User: Which surface does this 70-residue minibinder cover on its target, large ribosomal subunit protein uL10 from the Parcubacteria group?

Target: MPKTKTQKQNILLQIADNLKRQKSLLFVDYKGIGVKDLSQLRKQLKAAGAKFEVAKKTLLKKAFAEQGLKTDFKEMKGQIAVVYSFDDPMAGVKTAHTFAKGREDMKMLGGYMENRLLNEDEVKELALLPSREQLLGMFVATLAAPMQSFARVLQGNIKGLVVALSAIKK

Starting binder: SSPFAGMSDEEIGRGVLDLLKILVERLKAAESEEERRFLKRQKLFGIVAIALYAEGEIREEARRVLAEYD

The two are predicted to dock like this:
């Protein structure tokens, strides 16, 4: 029943490898999800290029610290799993959101992307984004309020984004 | 089809980086809570845009720019 020292070491190595390969992390509480439903979630995540990994908070905390990644697992309650997205950074969040829709037994607790922690509200918002184009449009909206007329706004790289978005208006 | 079909991921990533620099300057200068809330939400979208489109030196510079406001 308790894991041996060797088994714990292997789990730590697996977590460390996944942490090096990931493009994003999602933390979920899966308490109360039945074995059959959990197996289906694992299949859906795998098909999306993601991986669901259950581990005790003490092992997760140790593995994250060894990679220099800080997170406060103390605030995460319930049975914790990590969803790693390896190719598409949105795959885990979108798949988990779709699976959790209409359920009371699974909660998205937060995430990690580009060396930054994301809170519960932030991951929920990301899960609702329909397309990469909508994401870029929402990001470019930074310029709209307040719209600035100085030359810096229309310099090089931003100009391309603005022109592309203007072409789809109307 | 994508409205960005005429742009490479590298071109999009460079634009994302430049917009992120503007965003961080706006966050530092924000005087109202409403403006700060709007810009912090925009930062979330910027983080995801970096993850989707930025690689190499562009991505590392974007991470450094984000760190200026933490």
């Amino acid at each position: 029943m308790p894991k041996t020292k060797t088994q714990k070491q292997n789990i730590l190595l697996q977590i460390a490898d996944n942490l090096k390969r990931q493009k994003s992390l999602l933390f979920v509480d899966y308490k109360g999800i039945g074995v059959k439903d959990l197996s289906q979630l694992r299949k859906q995540l795998k098909a999306a290029g993601a991986k669901f990994e259950v581990a005790k908070k003490t092992l997760l905390k140790k593995a994250f610290a060894e990679q220099g990644l800080k997170t406060d697992f103390k605030e995460m309650k319930g049975q914790i799993a990590v969803v790693y997205s390896f190719d598409d950074p949105m795959a885990g969040v979108k798949t988990a959101h779709t699976f959790a829709k209409g359920r009371e037994d699974m909660k998205m607790l937060g995430g990690y992307m580009e060396n930054r922690l994301l809170n519960e509200d932030e991951v929920k918002e990301l899960a609702l984004l329909p397309s990469r184009e909508q994401l870029l449009g929402m990001f470019v909206a930074t310029l709209a309020a307040p719209m600035q007329s100085f030359a810096r706004v229309l310099q090089g790289n931003i100009k391309g984004l603005v022109v592309a978005l203007s072409a789809i208006k109307k | 089809s994508s409205p960005f079909a005429g742009m490479s991921d590298e071109e999009i990533g460079r634009g994302v980086l430049d917009l992120l620099k503007i965003l961080v300057e706006r966050l530092k200068a924000a005087e109202s809570e409403e403006e700060r809330r709007f810009l912090k939400r925009q930062k979330l979208f910027g983080i995801v845009a970096i993850a989707l489109y930025a690689e190499g030196e562009i991505r590392e510079e974007a991470r450094r720019v984000l760190a200026e406001y933490d």

Advisor: It covers a hydrophobic helical surface, including target Leu135, Leu136, Phe139 and Leu143, and a patch around Pro89 and Met113, bordered by charged Glu114, Arg116 and Glu125. The binder's second helix supplies much of the contact. All structures and outcomes here are computed predictions, unverified by measurement.

User: Binder Ile22 rests against target Leu143. Would glycine in place of Ile22 mature affinity?

Advisor: No, predicted affinity stays flat. Glycine makes no lasting contact and the binder shifts, suggesting this side chain is dispensable. The parent sequence, meaning the best so far, changes only upon improvement, so Ile22 stays.

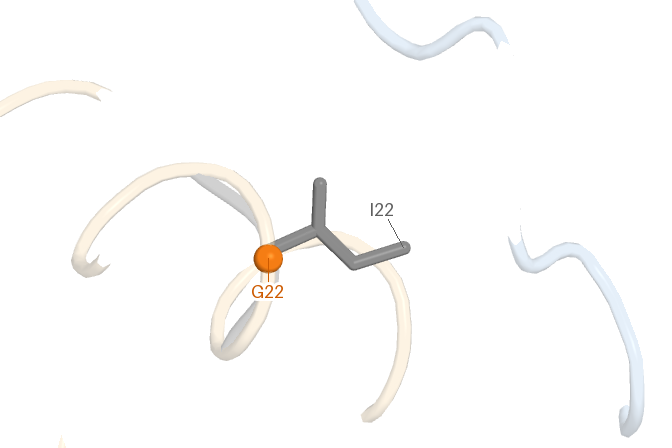
Glycine in place of Ile22, with the old binder overlaid on the new pose and no target residue near enough to draw; close-ups show old side chains gray, new ones orange and target residues blue. Dashes in these pictures mark polar contacts in a single prediction; only those that persist from model to model count as bonds in the text.

User: Lys43 sits near the like charge of target Arg116. Does valine in place of Lys43 improve or spoil binding?

Advisor: It seems to do neither in the model. Valine only grazes Arg116, and the repulsion it removes probably costs little.

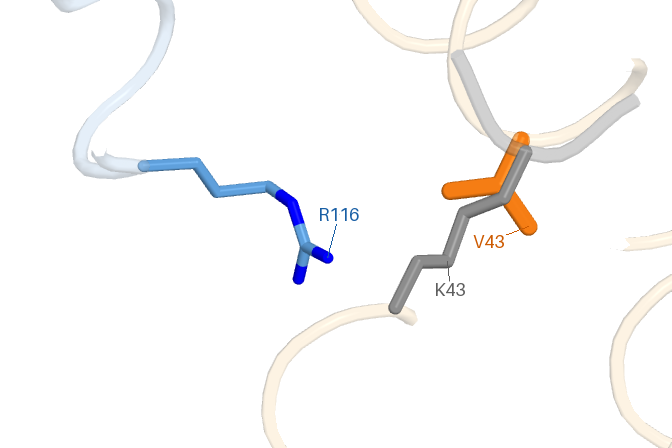
Valine in place of Lys43, beside target Arg116.

User: Phe45 contacts target Leu129, Leu135, Met138 and Phe139, while Leu52 meets target Pro89 and Arg132. With tyrosine in place of Phe45 and phenylalanine in place of Leu52, is binding weaker or stronger?

Advisor: Stronger, by prediction, and both mutations enter the parent sequence. Tyr45 hydrogen-bonds to target Glu125 while keeping most of the old packing, and the larger Phe52 adds target Asp88 and Met90. Either or both could explain the gain.

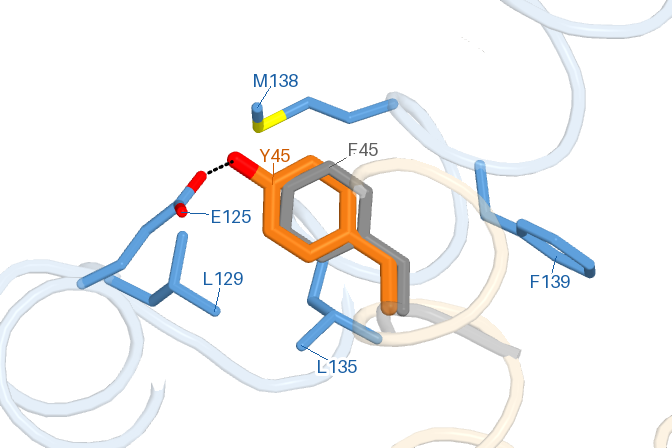
Tyrosine in place of Phe45, with target Glu125, Leu129, Leu135, Met138 and Phe139.

User: Arg59, in the third helix, forms a salt bridge with target Glu114. Is glycine in place of Arg59 affinity-maturing?

Advisor: No, modelled affinity holds level. The bridge disappears, but binder Glu25 pairs with target Arg152 and the binder's Ala51 backbone hydrogen-bonds to Glu114, perhaps compensating.

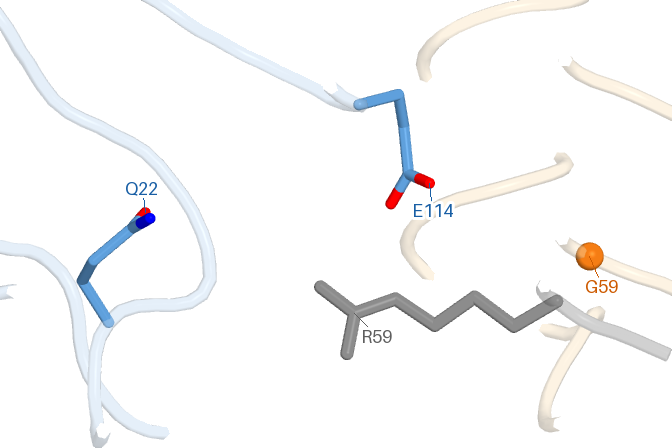
Glycine in place of Arg59, with target Gln22 and Glu114.

User: Leu19, in the first helix, lies against target Phe139, Val140, Leu143 and Ile158. Does glutamate in place of Leu19 help or harm binding?

Advisor: Neither, the predictions suggest. The binder repositions, and Glu19 keeps Phe139 and Leu143, reaches target Phe150 and hydrogen-bonds to the target's Met147 backbone. That rearrangement may accommodate the polar group.

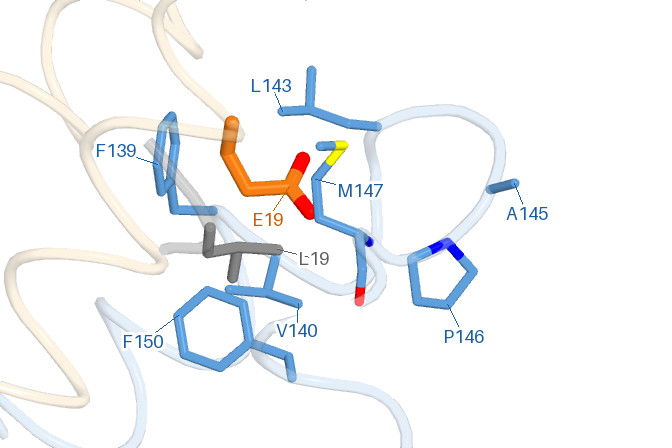
Glutamate in place of Leu19, with target residues including Phe139, Leu143, Met147 and Phe150.

User: Pro3 touches target Ile168, and Ala51 nestles against target Pro89, Met113 and Glu114. Does a variant with lysine in place of Pro3 and isoleucine in place of Ala51 bind more weakly or more strongly?

Advisor: Far more weakly, as modelled. Lys3 just brushes target Glu133. Ile51 adds target Lys23, but binder Ile50 and Arg63 lose their packing against target Glu114 and Asn115, respectively. Isoleucine may crowd a snug site, though neither mutation is tested alone.

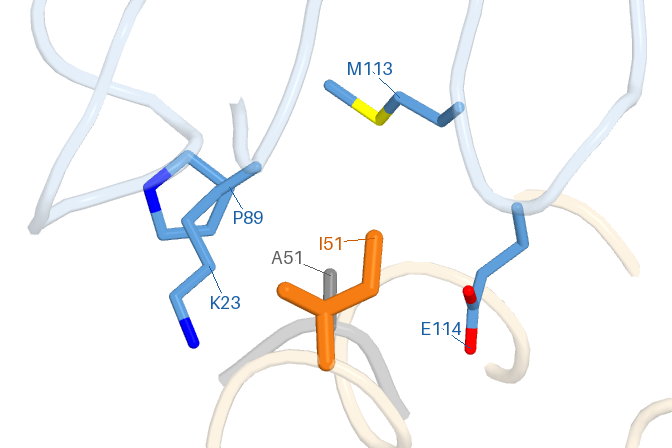
Isoleucine in place of Ala51, with target Lys23, Pro89, Met113 and Glu114.

User: Val16 lightly touches target Leu136, Phe139 and Leu161. Would asparagine in place of Val16 mature affinity?

Advisor: No, it sharply erodes predicted affinity. Asn16 still skims Leu136 and Phe139, but the binder shifts and its Tyr45 loses packing against target Glu125. The faint local contacts do not explain so large a loss.

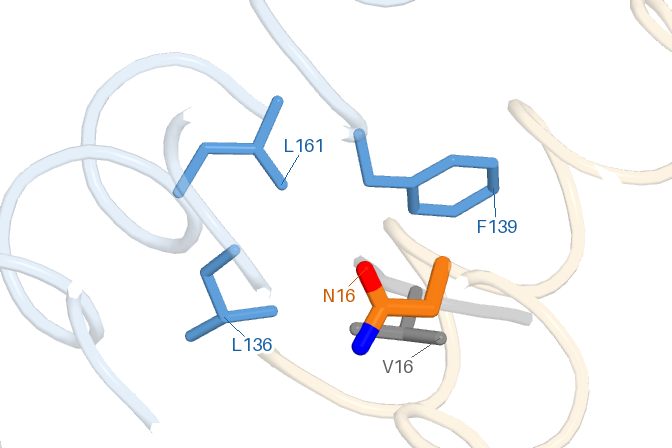
Asparagine in place of Val16, with target Leu136, Phe139 and Leu161.

User: Ile12 leans on target Leu136 and Leu161. Does alanine in place of Ile12 improve or spoil binding?

Advisor: It is predicted to spoil it. Ala12 has no stable contact, and binder Tyr45 loses its hydrogen bond to target Glu125. Alanine is probably too short to anchor the first helix on those leucines.

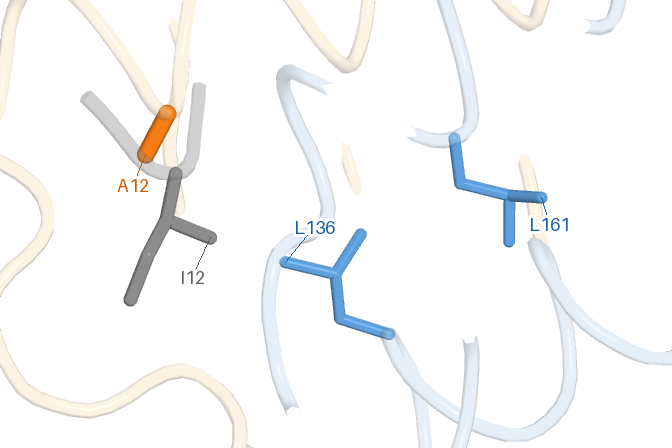
Alanine in place of Ile12, with target Leu136 and Leu161.

User: Ile47, in the second helix, contacts target Met113, Glu114 and Arg116. Is binding weaker or stronger with methionine in place of Ile47?

Advisor: Stronger is the prediction, and Met47 joins the parent sequence. It keeps Met113 and Glu114 and trades Arg116 for target Leu118. Its longer, flexible chain plausibly fits this hydrophobic strand surface better.

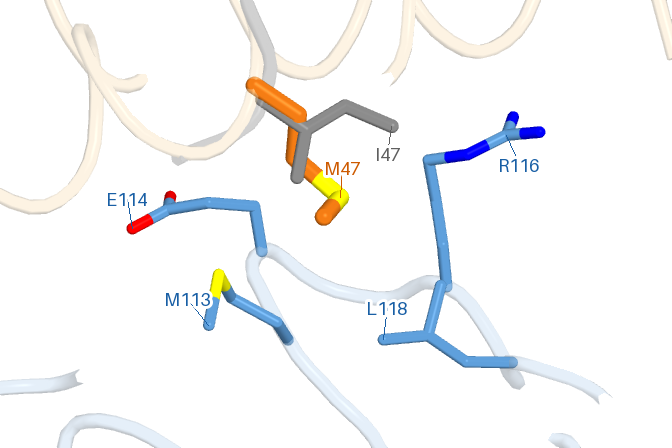
Methionine in place of Ile47, with target Met113, Glu114, Arg116 and Leu118.

User: Lys43 remains near target Arg116, and Ile50 lies against target Glu114. Would aspartate in place of Lys43 with asparagine in place of Ile50 mature affinity?

Advisor: No, computed affinity erodes. Asp43 forms a salt bridge with Arg116 and Asn50 hydrogen-bonds to Glu114, yet binder Tyr45 loses its hydrogen bond and binder Val48 leaves target Met113. The new polar pairs may not repay those losses, and the mutations' effects cannot be separated.

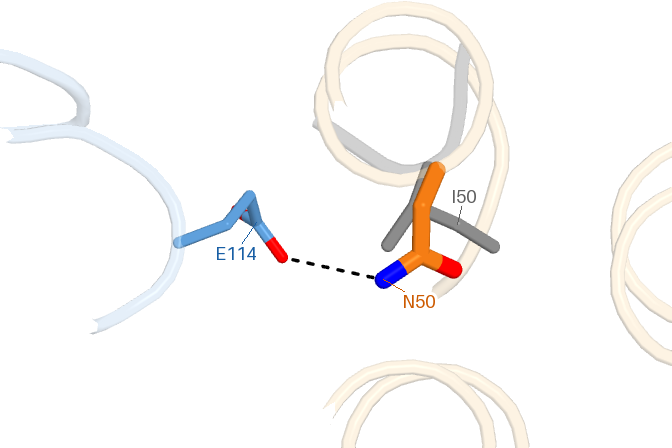
Asparagine in place of Ile50, beside target Glu114.

User: Val16 still only skims target Leu136, Phe139 and Leu161. Does serine in place of Val16 help or hurt binding?

Advisor: Apparently neither, as computed. Ser16 grazes Phe139, and binder Gln42 gains hydrogen bonds to target Thr142 and the Met138 backbone. Polarity alone therefore seems unlikely to explain the asparagine result; size or shape may matter.

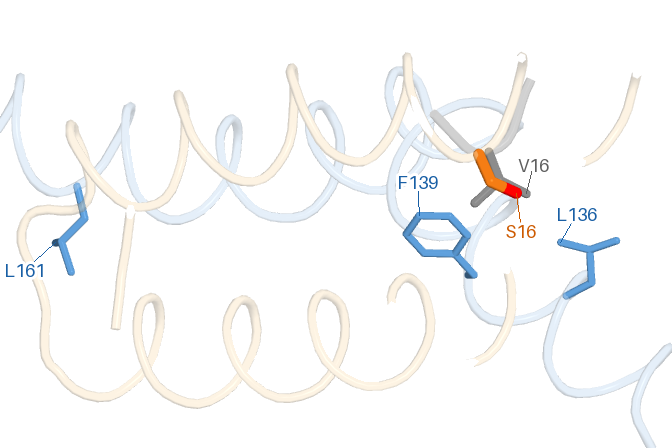
Serine in place of Val16, with target Leu136, Phe139 and Leu161.

User: Val48 meets target Met90, Met113 and Leu135, and Phe52 covers target Asp88, Pro89, Met90 and Arg132. With glutamate in place of Val48 and tryptophan in place of Phe52, is binding weaker or stronger?

Advisor: Weaker binding is expected. Glu48 loses Met113 and Trp52 loses Met90. Burying a charge among hydrophobic residues is probably costly, though the bulkier ring could also be responsible.

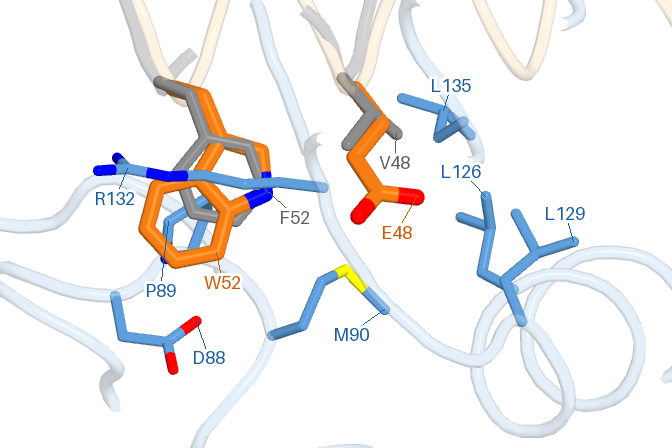
Glutamate in place of Val48 and tryptophan in place of Phe52, with target residues including Pro89, Met90, Arg132 and Leu135.

User: Leu19 retains its contacts around target Phe139, Val140 and Leu143. Is glutamine in place of Leu19 affinity-maturing?

Advisor: No, predicted affinity is about unchanged. The binder moves, and Gln19 hydrogen-bonds to the backbone of Phe139 and Val140, possibly offsetting lost hydrophobic contact.

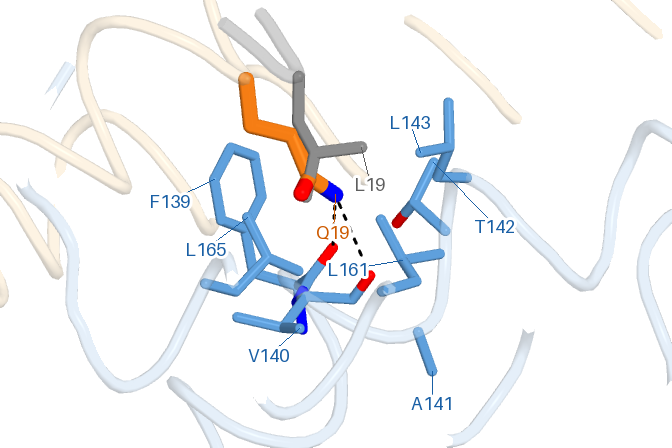
Glutamine in place of Leu19, with target residues including Phe139, Val140 and Leu143.

User: Ile50 touches only target Glu114. Does leucine in place of Ile50 improve or spoil binding?

Advisor: It tends to spoil it in the model. Leucine also touches Glu114, so the contacts offer no explanation. Isoleucine's branching near the backbone may matter, which would also fit the variant carrying Asn50.

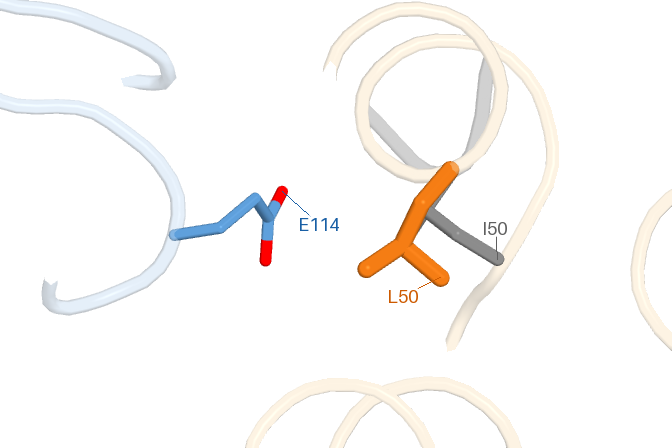
Leucine in place of Ile50, beside target Glu114.

User: Glu25 has no persistent target contact. Does aspartate in place of Glu25 weaken or strengthen binding?

Advisor: Probably neither; predicted binding is roughly equal. Aspartate keeps the charge and likewise makes no lasting contact.

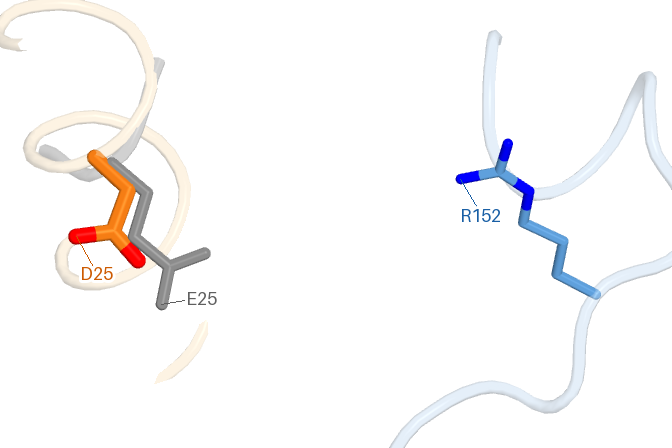
Aspartate in place of Glu25, with target Arg152.

User: Ala49 scarcely reaches target Leu135 and Leu136. Would leucine in place of Ala49 mature affinity?

Advisor: Yes, it matures predicted affinity and enters the parent sequence. Leu49 settles against both leucines and target Phe139, probably filling hydrophobic space that alanine leaves empty.

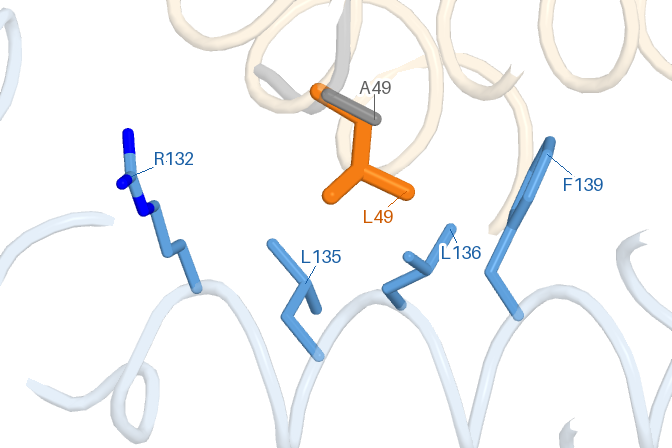
Leucine in place of Ala49, with target Arg132, Leu135, Leu136 and Phe139.

User: Which design is best overall?

Advisor: The variant carrying Tyr45, Met47, Leu49 and Phe52 is predicted to bind far better than the starting binder, with a confidently modelled interface.

Final binder: SSPFAGMSDEEIGRGVLDLLKILVERLKAAESEEERRFLKRQKLYGMVLIAFYAEGEIREEARRVLAEYD

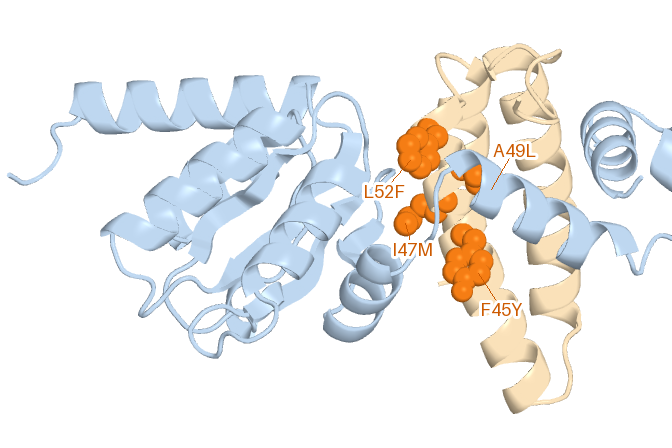
The final complex, with the target pale blue, the binder pale orange and side chains that differ from the start as orange spheres.

User: What does this target want from a binder?

Advisor: The predictions favor a closely fitted, largely hydrophobic second helix: flexible Met47 against target Met113 and Leu118, and Leu49 against target Leu135, Leu136 and Phe139. They also favor two aromatics, introduced together: Tyr45, hydrogen-bonded to target Glu125, and Phe52, over target Pro89 and Met90. Isoleucine is preferred at binder positions 12 and 50, while positions 19, 22, 25 and 59 tolerate the mutations tried without benefit.

They argue against shortening binder Ile12 or placing asparagine at 16. Less certainly, since the evidence comes from paired mutations, they disfavor bulk at binder position 51, charge at 48, and trading packing for polar pairs at 43 and 50.